The target is SKP1-like protein 1A from Rosa.

Target sequence: MSIVFKLKSSDNETFEVEEAAALLSETIKSSSSTEITVPNVKAEILGKVVEWCNKHAESEGTKDQLIKEWDAEFVSVDQHVLFKLITAADYLQIKELVDQLTQRVGDMIKAKTFKTVEMTYPMFNVEREVQEELKSLGF

Starting nanobody, numbered sequentially along the chain rather than by an antibody scheme: EVQLVESGGGLVQPGGSLRLSCVGSGRTLSTYLVGWYRQAPGQEPEFLARILPSGFTIYADSVKGRFTISRDLAKSTVYLQMDYLKPEDTAVYYCNAFDTDLDDDAWGQGTQVTVSS

Predicted starting complex, target first:
Amino acid sequence: MSIVFKLKSSDNETFEVEEAAALLSETIKSSSSTEITVPNVKAEILGKVVEWCNKHAESEGTKDQLIKEWDAEFVSVDQHVLFKLITAADYLQIKELVDQLTQRVGDMIKAKTFKTVEMTYPMFNVEREVQEELKSLGF
Amino acid sequence: EVQLVESGGGLVQPGGSLRLSCVGSGRTLSTYLVGWYRQAPGQEPEFLARILPSGFTIYADSVKGRFTISRDLAKSTVYLQMDYLKPEDTAVYYCNAFDTDLDDDAWGQGTQVTVSS
């Protein structure tokens, strides 16, 4: 009776998604198939997107406080995970999710928390030392 | 692993323009999220822009409307067009390629942009 969609991650994990949640995706809406492979998105990330879709399908799009708090928790992830989620949401054309994730990027930039990327990339530390040496020489 | 080389930096007067290039080799850029960052002396790195495999773009508010990220996948190149440059845009500019499958970043060595009269 109800249609079930199968979403396949790039590492070959399959997620069964009920029609109401699946059709939040314009990519799935326009597909002639109920089986969709999502490229470049591993199971962990695809699972998070499916969870978001399920949450928003059951709420019928209501904007109550509990959904807003859930969404705030959902986007409270590190910036690599955030970009992985944006990639998945963009491929699946889930506009509300893309908007939420993109807003989170903007919020992190304004709060100056997005700049912590150097802590995970040693080249920035080397470049900073080079920049400080140039400054001490009058550049 | 993808290798990145930035170019196109230099000295430019305020109000001028530059186009930075980030050339990838080793692997195609088609599946990477490619972005631009900059770091001025004594400052933390600043995110500027990123282009997704689909072509979707994200910009920091500080450069929106002045900077444009684009790509030519056939040349394995991502560009940053920088217009209406200001002295505060002076920095070393880095491109970054993020591979969501490998969960790893590649960084170029950087290209210096100096905006001074």

All structures and binding effects here are computed predictions, which only experiments could confirm.

The first round makes the replacement L33S in CDR1, and the design ranks worse. The binder's Leu33 lies against the target's Phe83, while the serine variant cannot be placed reliably. A small polar side chain probably leaves that aromatic ring poorly covered.

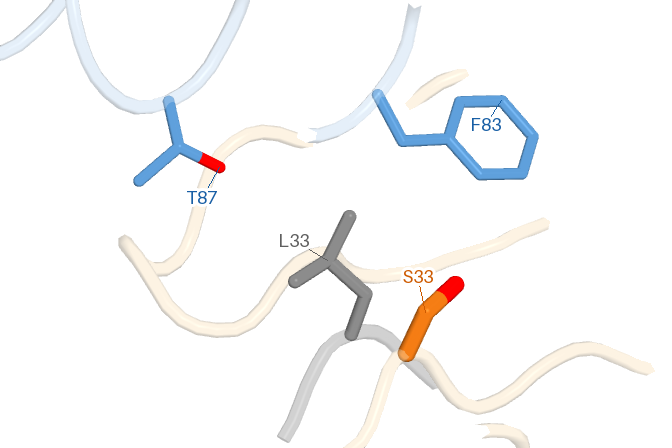
L33S beside the target's Phe83 and Thr87, with the old side chain in gray, the new one in orange and target residues in blue. In every panel, a dashed line is a polar contact in that particular model; some don't hold up in repeat predictions, and the text doesn't count them.

Round 2 tries D101P in CDR3, and predicted binding is much weaker. The binder's Asp101 forms a backbone hydrogen bond with the target's Lys42, and no dependable pose emerges with proline. Proline restricts the loop, lacks a backbone NH and removes a negative charge near the lysine, any of which could contribute.

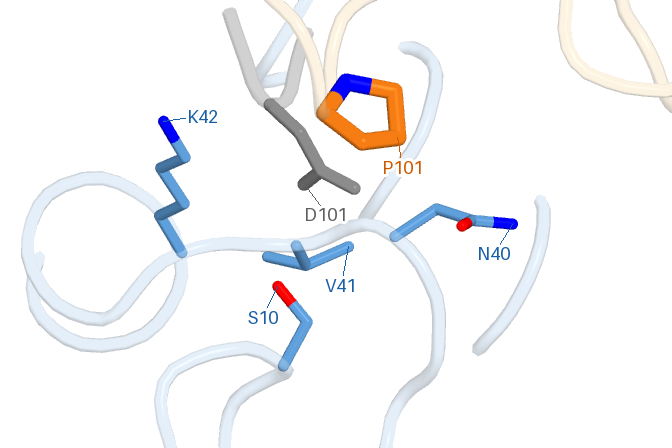
D101P with the target's Ser10, Asn40, Val41 and Lys42.

With T100N and D105S together in CDR3, computed binding goes down sharply. The binder's Thr100 hydrogen-bonds to the backbone of the target's Asn40 and touches Lys84, while its Asp105 hydrogen-bonds to the target's His80. The new side chains are polar too, but may have the wrong reach. The variant's position is uncertain, and neither replacement can be singled out.

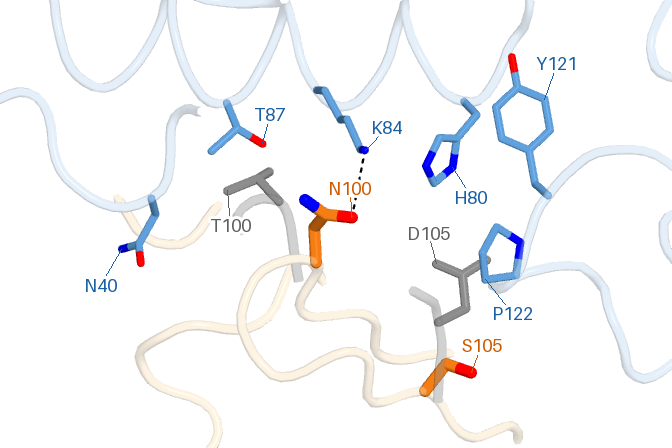
T100N and D105S with the target's Asn40, His80, Lys84, Thr87, Tyr121 and Pro122.

Round 4 pairs F56K in CDR2 with D105V, and the result ranks far worse. The binder's Phe56 rests against the target's Asp90 and Val98. Lysine might seem a good partner for that aspartate, but it gives up the ring's broad surface, and valine at 105 cannot make the side-chain hydrogen bond to the target's His80. Either loss could explain why no convincing complex forms.

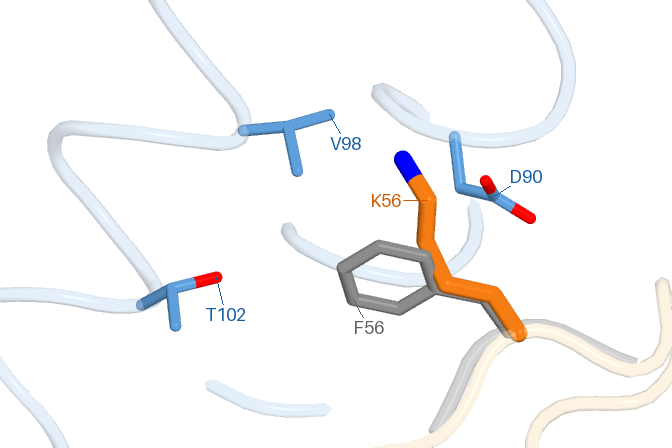
F56K laid onto the earlier design's pose, with the target's Asp90, Val98 and Thr102.

Next comes D103V in CDR3, and the modelled interaction gets stronger. The binder's Asp103 forms a salt bridge with the target's Lys84, whereas valine has no lasting contact, so any benefit appears indirect. The binder's Asp101 trades its backbone hydrogen bond for a salt bridge with the target's Lys42, Phe56 reaches the target's Ile86, and Asp105 settles against His80. The binder's Leu52 loses touch with the target's Asp90. These adjustments may outweigh the lost charge pair, and the variant becomes the parent sequence.

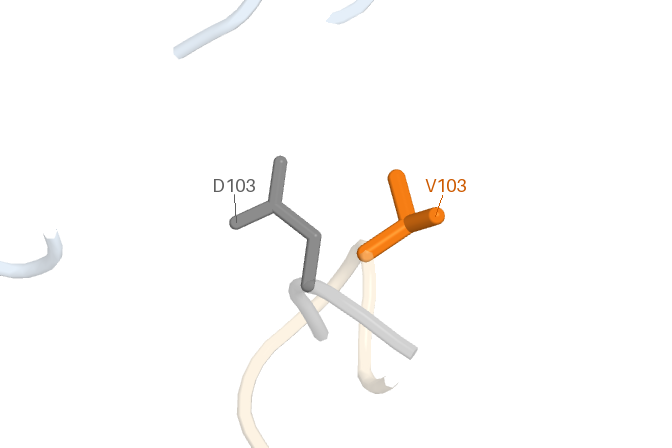
D103V, with the old binder laid onto the new pose and no target residue close enough to be drawn.

In round 6, D101S makes predicted binding much weaker. Serine cannot keep the salt bridge to the target's Lys42, and the model finds no trustworthy placement. Since serine retains an ordinary backbone, this and the proline result together suggest that the acidic side chain itself matters.

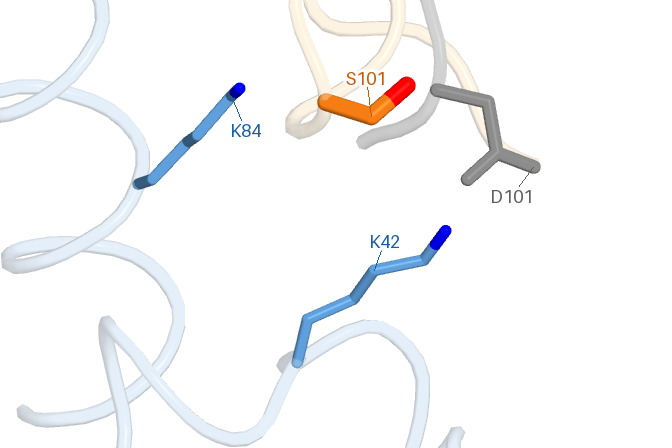
D101S laid onto the earlier design's pose, with the target's Lys42 and Lys84.

L52F in CDR2 leaves computed binding about the same. Leucine touches the target's Ile86, and the larger ring also reaches Phe83 and Thr87. The binder's Ile58 moves from the target's Ile86 to its Val105, and the binder's Thr100 regains its hydrogen bond to the target's Asn40 backbone. There seems to be room for an aromatic here, but the wider contact brings no clear gain, so the parent sequence keeps leucine.

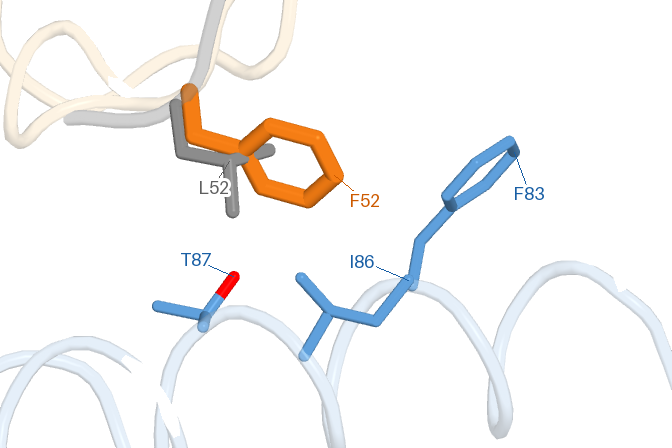
L52F with the target's Phe83, Ile86 and Thr87.

Round 8 combines F56I, N96Y and T100S, and the design ranks far worse. In the parent sequence, Phe56 spans the target's Ile86, Asp90, Val98 and Thr102, while Thr100 lies against the target's Asn40 and Lys42. Both become smaller, and CDR3's Asn96, which has no persistent target contact, becomes bulky. Lost packing or crowding could account for the unresolved pose.

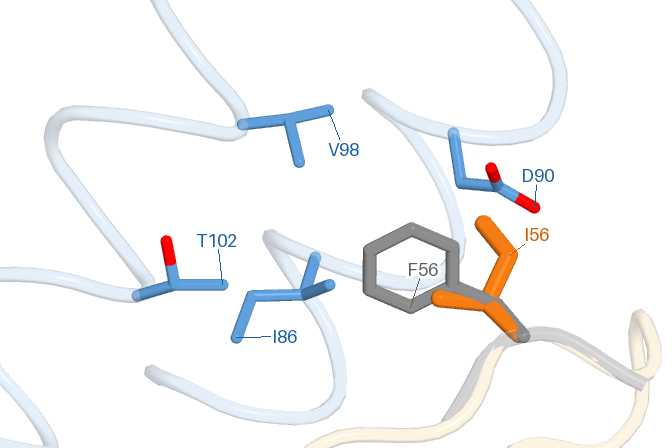
F56I laid onto the earlier design's pose, with the target's Ile86, Asp90, Val98 and Thr102.

The CDR3 pair D99Y and D105N sends computed binding far down. The binder's Asp99 only grazes the target's Lys84. Its Asp105 hydrogen-bonds to the target's His80 but sits near the like charge of Glu118. Asparagine could in principle keep that bond and ease the repulsion, yet the variant has no reliable pose. The tyrosine or the overall loss of negative charge may be responsible.

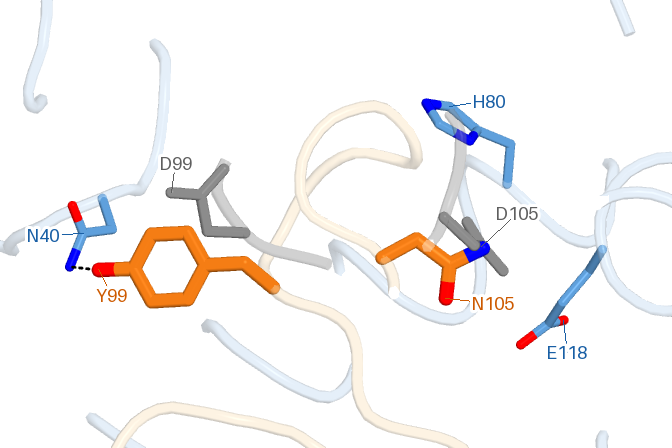
D105N and D99Y with the target's Asn40, His80 and Glu118.

With L33H, R50Y and D105Y in round 10, the modelled interaction gets much weaker. The binder's Leu33 and CDR2's Arg50 both lean on the target's Phe83, and Asp105 engages its His80. Rigid rings may fit these spaces poorly, though without a credible pose the individual effects remain unknown.

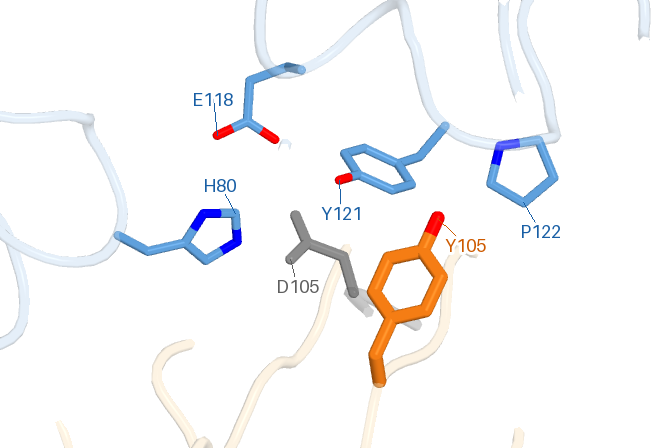
D105Y laid onto the earlier design's pose, with the target's His80, Glu118, Tyr121 and Pro122.

Round 11 introduces N96H and F98H in CDR3, and predicted binding is far weaker. The binder's Asn96 has no stable contact to lose, but its Phe98 nestles among the target's His80, Phe83 and Lys84. Histidine is smaller and more polar and may pack less well there, although the change at 96 could also disturb the loop. The variant cannot be docked with confidence.

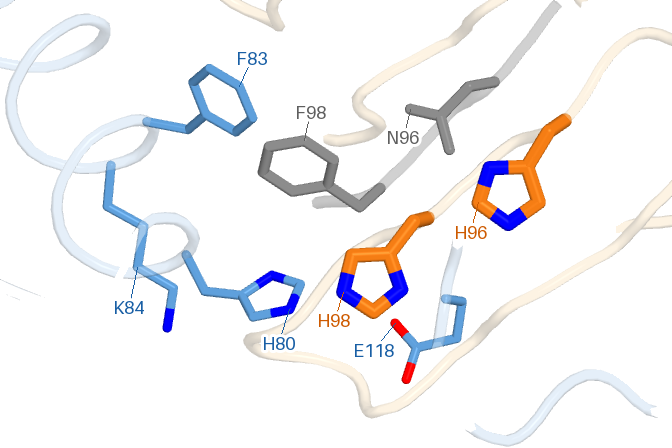
F98H and N96H with the target's His80, Phe83, Lys84 and Glu118.

N96S with D101K ranks far worse. The salt bridge from the binder's Asp101 gives way to a positive charge where the target presents Lys42, and no clear binding mode remains. Repulsion would fit the earlier results at 101, but a contribution from the binder's Ser96 cannot be excluded.

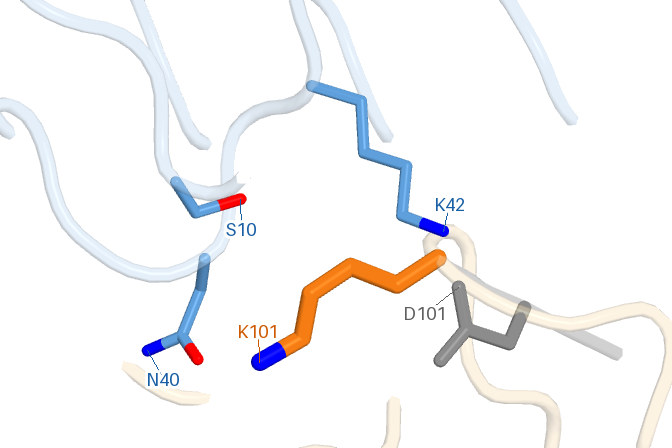
D101K laid onto the earlier design's pose, with the target's Ser10, Asn40 and Lys42.

Round 13 brings R50T, F56R and D105S, and computed binding again goes down steeply. Threonine is much shorter than the arginine that reaches the target's Phe83, arginine at 56 puts a charge by the target's Ile86 and Val98, and serine may fall short of its His80. The pose is doubtful, and any of these could be the cause.

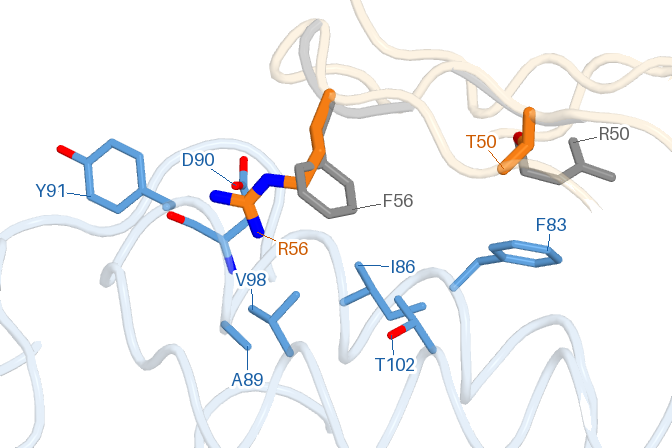
F56R and R50T laid onto the earlier design's pose, with the target's Phe83, Ile86, Ala89, Asp90, Tyr91, Val98 and Thr102.

In round 14, L52W, P53L and F98D together make predicted binding stronger. Where the binder's Leu52 touches only the target's Ile86, tryptophan covers Phe83, Ile86 and Thr87 and hydrogen-bonds to the Phe83 backbone. Position 53 moves its contact from the target's Thr87 to Asn40. The binder's Asp98 replaces ring packing with a hydrogen bond to the target's His80 and a salt bridge to Lys84, so that site apparently accepts a complementary charge too.

The pose shifts as well. The binder's Tyr37 meets the target's Thr116, its Phe47 leaves the target's Phe83, and its Ile58 moves from the target's Phe83 and Ile86 to Thr102 and Val105. The credit cannot be divided, and all three replacements enter the parent sequence.

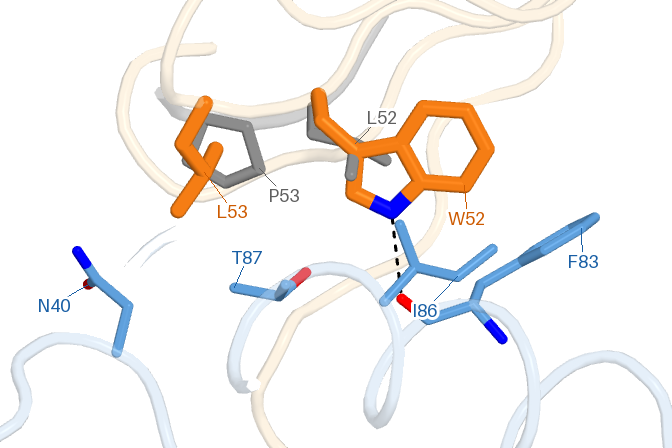
L52W and P53L with the target's Asn40, Phe83, Ile86 and Thr87.

S54Q and F56W, both in CDR2, make the modelled interaction much weaker. The binder's Ser54 hydrogen-bonds to the target's Asp90, and its Phe56 sits against the target's Ile86 and Val98. Glutamine may not reproduce that bond, or tryptophan may be too large, but the placement is too uncertain to tell.

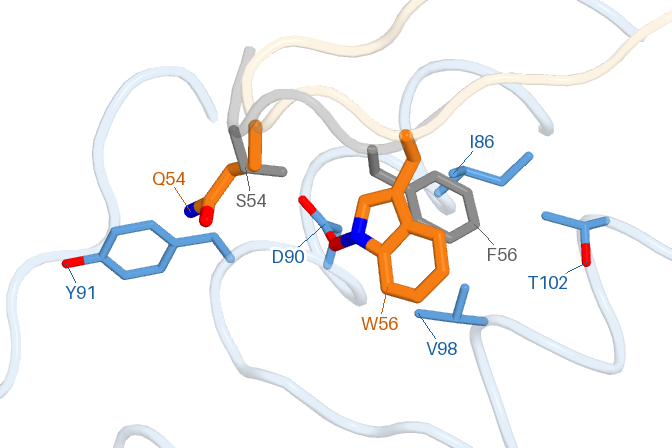
F56W and S54Q with the target's Ile86, Asp90, Tyr91, Val98 and Thr102.

Round 16 applies S54R and D98F, and the design ranks better. Arginine turns the serine's hydrogen bond with the target's Asp90 into a salt bridge and also lies against Tyr91, a plausible use of its charge and length. The binder's restored Phe98 exchanges the aspartate's polar bonds for packing with the target's His80, Phe83 and Lys84.

As the pose moves, the binder's Leu53 picks up the target's Thr87, its Thr100 hydrogen-bonds to the target's Asn40 backbone and touches Lys84, and its Tyr37 leaves the target's Thr116. Both replacements carry forward, their separate effects unknown.

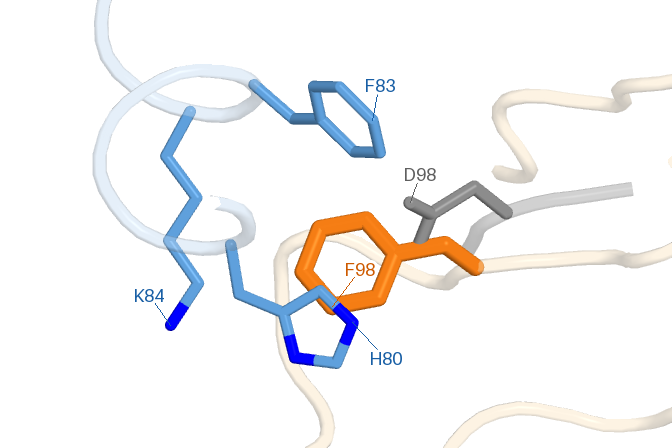
D98F with the target's His80, Phe83 and Lys84.

With W52F and V103D, computed binding goes up. Phenylalanine keeps the target's Phe83 and Ile86 but gives up the tryptophan's hydrogen bond and its contact with Thr87. The binder's Val103 only brushes the target's His80, while aspartate restores the salt bridge to Lys84. The binder's Ile58 and Asp101 lose their packing against the target's Thr102 and Lys42, respectively.

This pair joins the parent sequence. Because removing Asp103 helps in round 5, either its value depends on the remodelled CDR2 or the gain here comes from position 52.

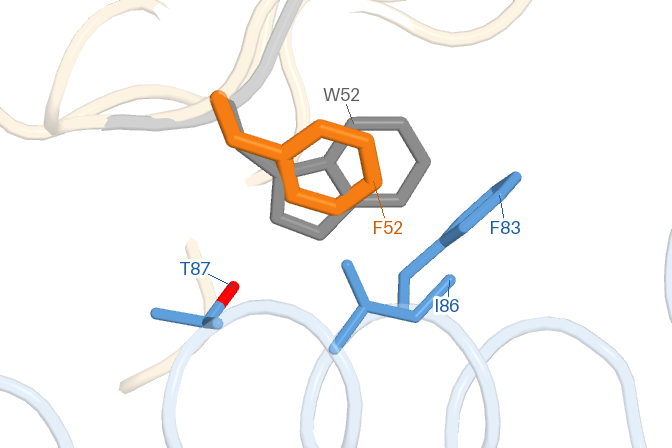
W52F with the target's Phe83, Ile86 and Thr87.

Round 18 tests F56Y and D105F, and predicted binding is weaker. Tyrosine keeps the contacts with the target's Ile86, Asp90 and Val98 and adds a hydrogen bond to Thr102. The binder's Phe105, however, holds no consistent contact, losing the aspartate's hydrogen bond to the target's His80 and its packing with Tyr121. In the shifted pose, the binder's Asp101 gains a hydrogen bond to the target's Ser10 and touches Asn40, while its Phe98 leaves the target's Lys84. Position 105 looks the likelier cause, though it is not isolated, and neither replacement is kept.

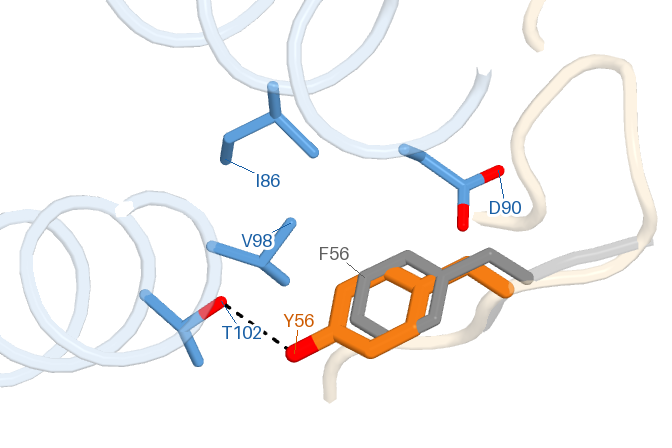
F56Y with the target's Ile86, Asp90, Val98 and Thr102.

The best design overall comes from round 17: EVQLVESGGGLVQPGGSLRLSCVGSGRTLSTYLVGWYRQAPGQEPEFLARIFLRGFTIYADSVKGRFTISRDLAKSTVYLQMDYLKPEDTAVYYCNAFDTDLDDDAWGQGTQVTVSS

It ranks far better than the start and has a confidently predicted interface. With positions 98 and 103 back to their original residues, its net changes are L52F, P53L and S54R, all in CDR2.

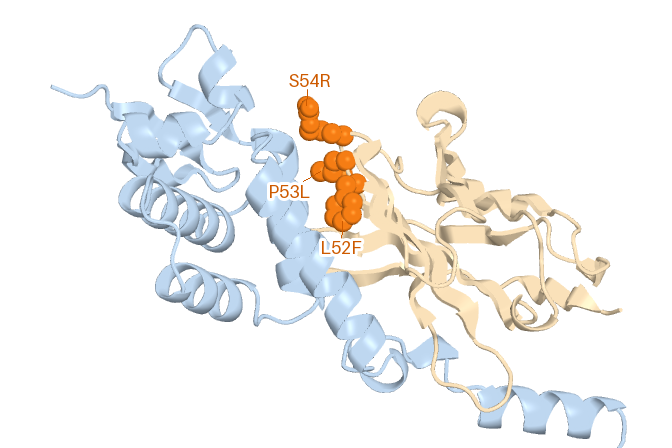
The whole final complex, with the target in pale blue, the binder in pale orange and the side chains that differ from the start as orange spheres.

The predictions favor a binder that covers the target's helical Phe83 and Ile86 with substantial side chains. Leu33, Arg50, Phe52 and Phe98 surround the target's Phe83, Phe56 spans its Ile86, Asp90 and Val98, and Leu53 reaches its Asn40 and Thr87. The unedited framework adds further packing: Phe47 meets the target's Ile109 and Phe114, while Gln39, Pro45, Tyr94 and Trp107 collectively cover its Val117, Tyr121, Met123 and Phe124.

Around this core, the models favor matched charges and hydrogen bonds. The binder's Arg54 pairs with the target's Asp90, Asp61 with Lys110, and Asp103 with Lys84, though that last pair is not always an advantage. The binder's Thr100 bonds to the target's Asn40 backbone, Asp101 stays beside Lys42, and Asp105 bonds to His80.

The clearest changes to avoid are serine at binder position 33 and loss of the aspartate at 101. Every variant that replaces Phe56 or Asp105 also ranks worse, although always with other changes present. The predictions favor keeping those residues and exploring positions 52 to 54, where a ring, an aliphatic side chain and a long positive one together give the best modelled fit.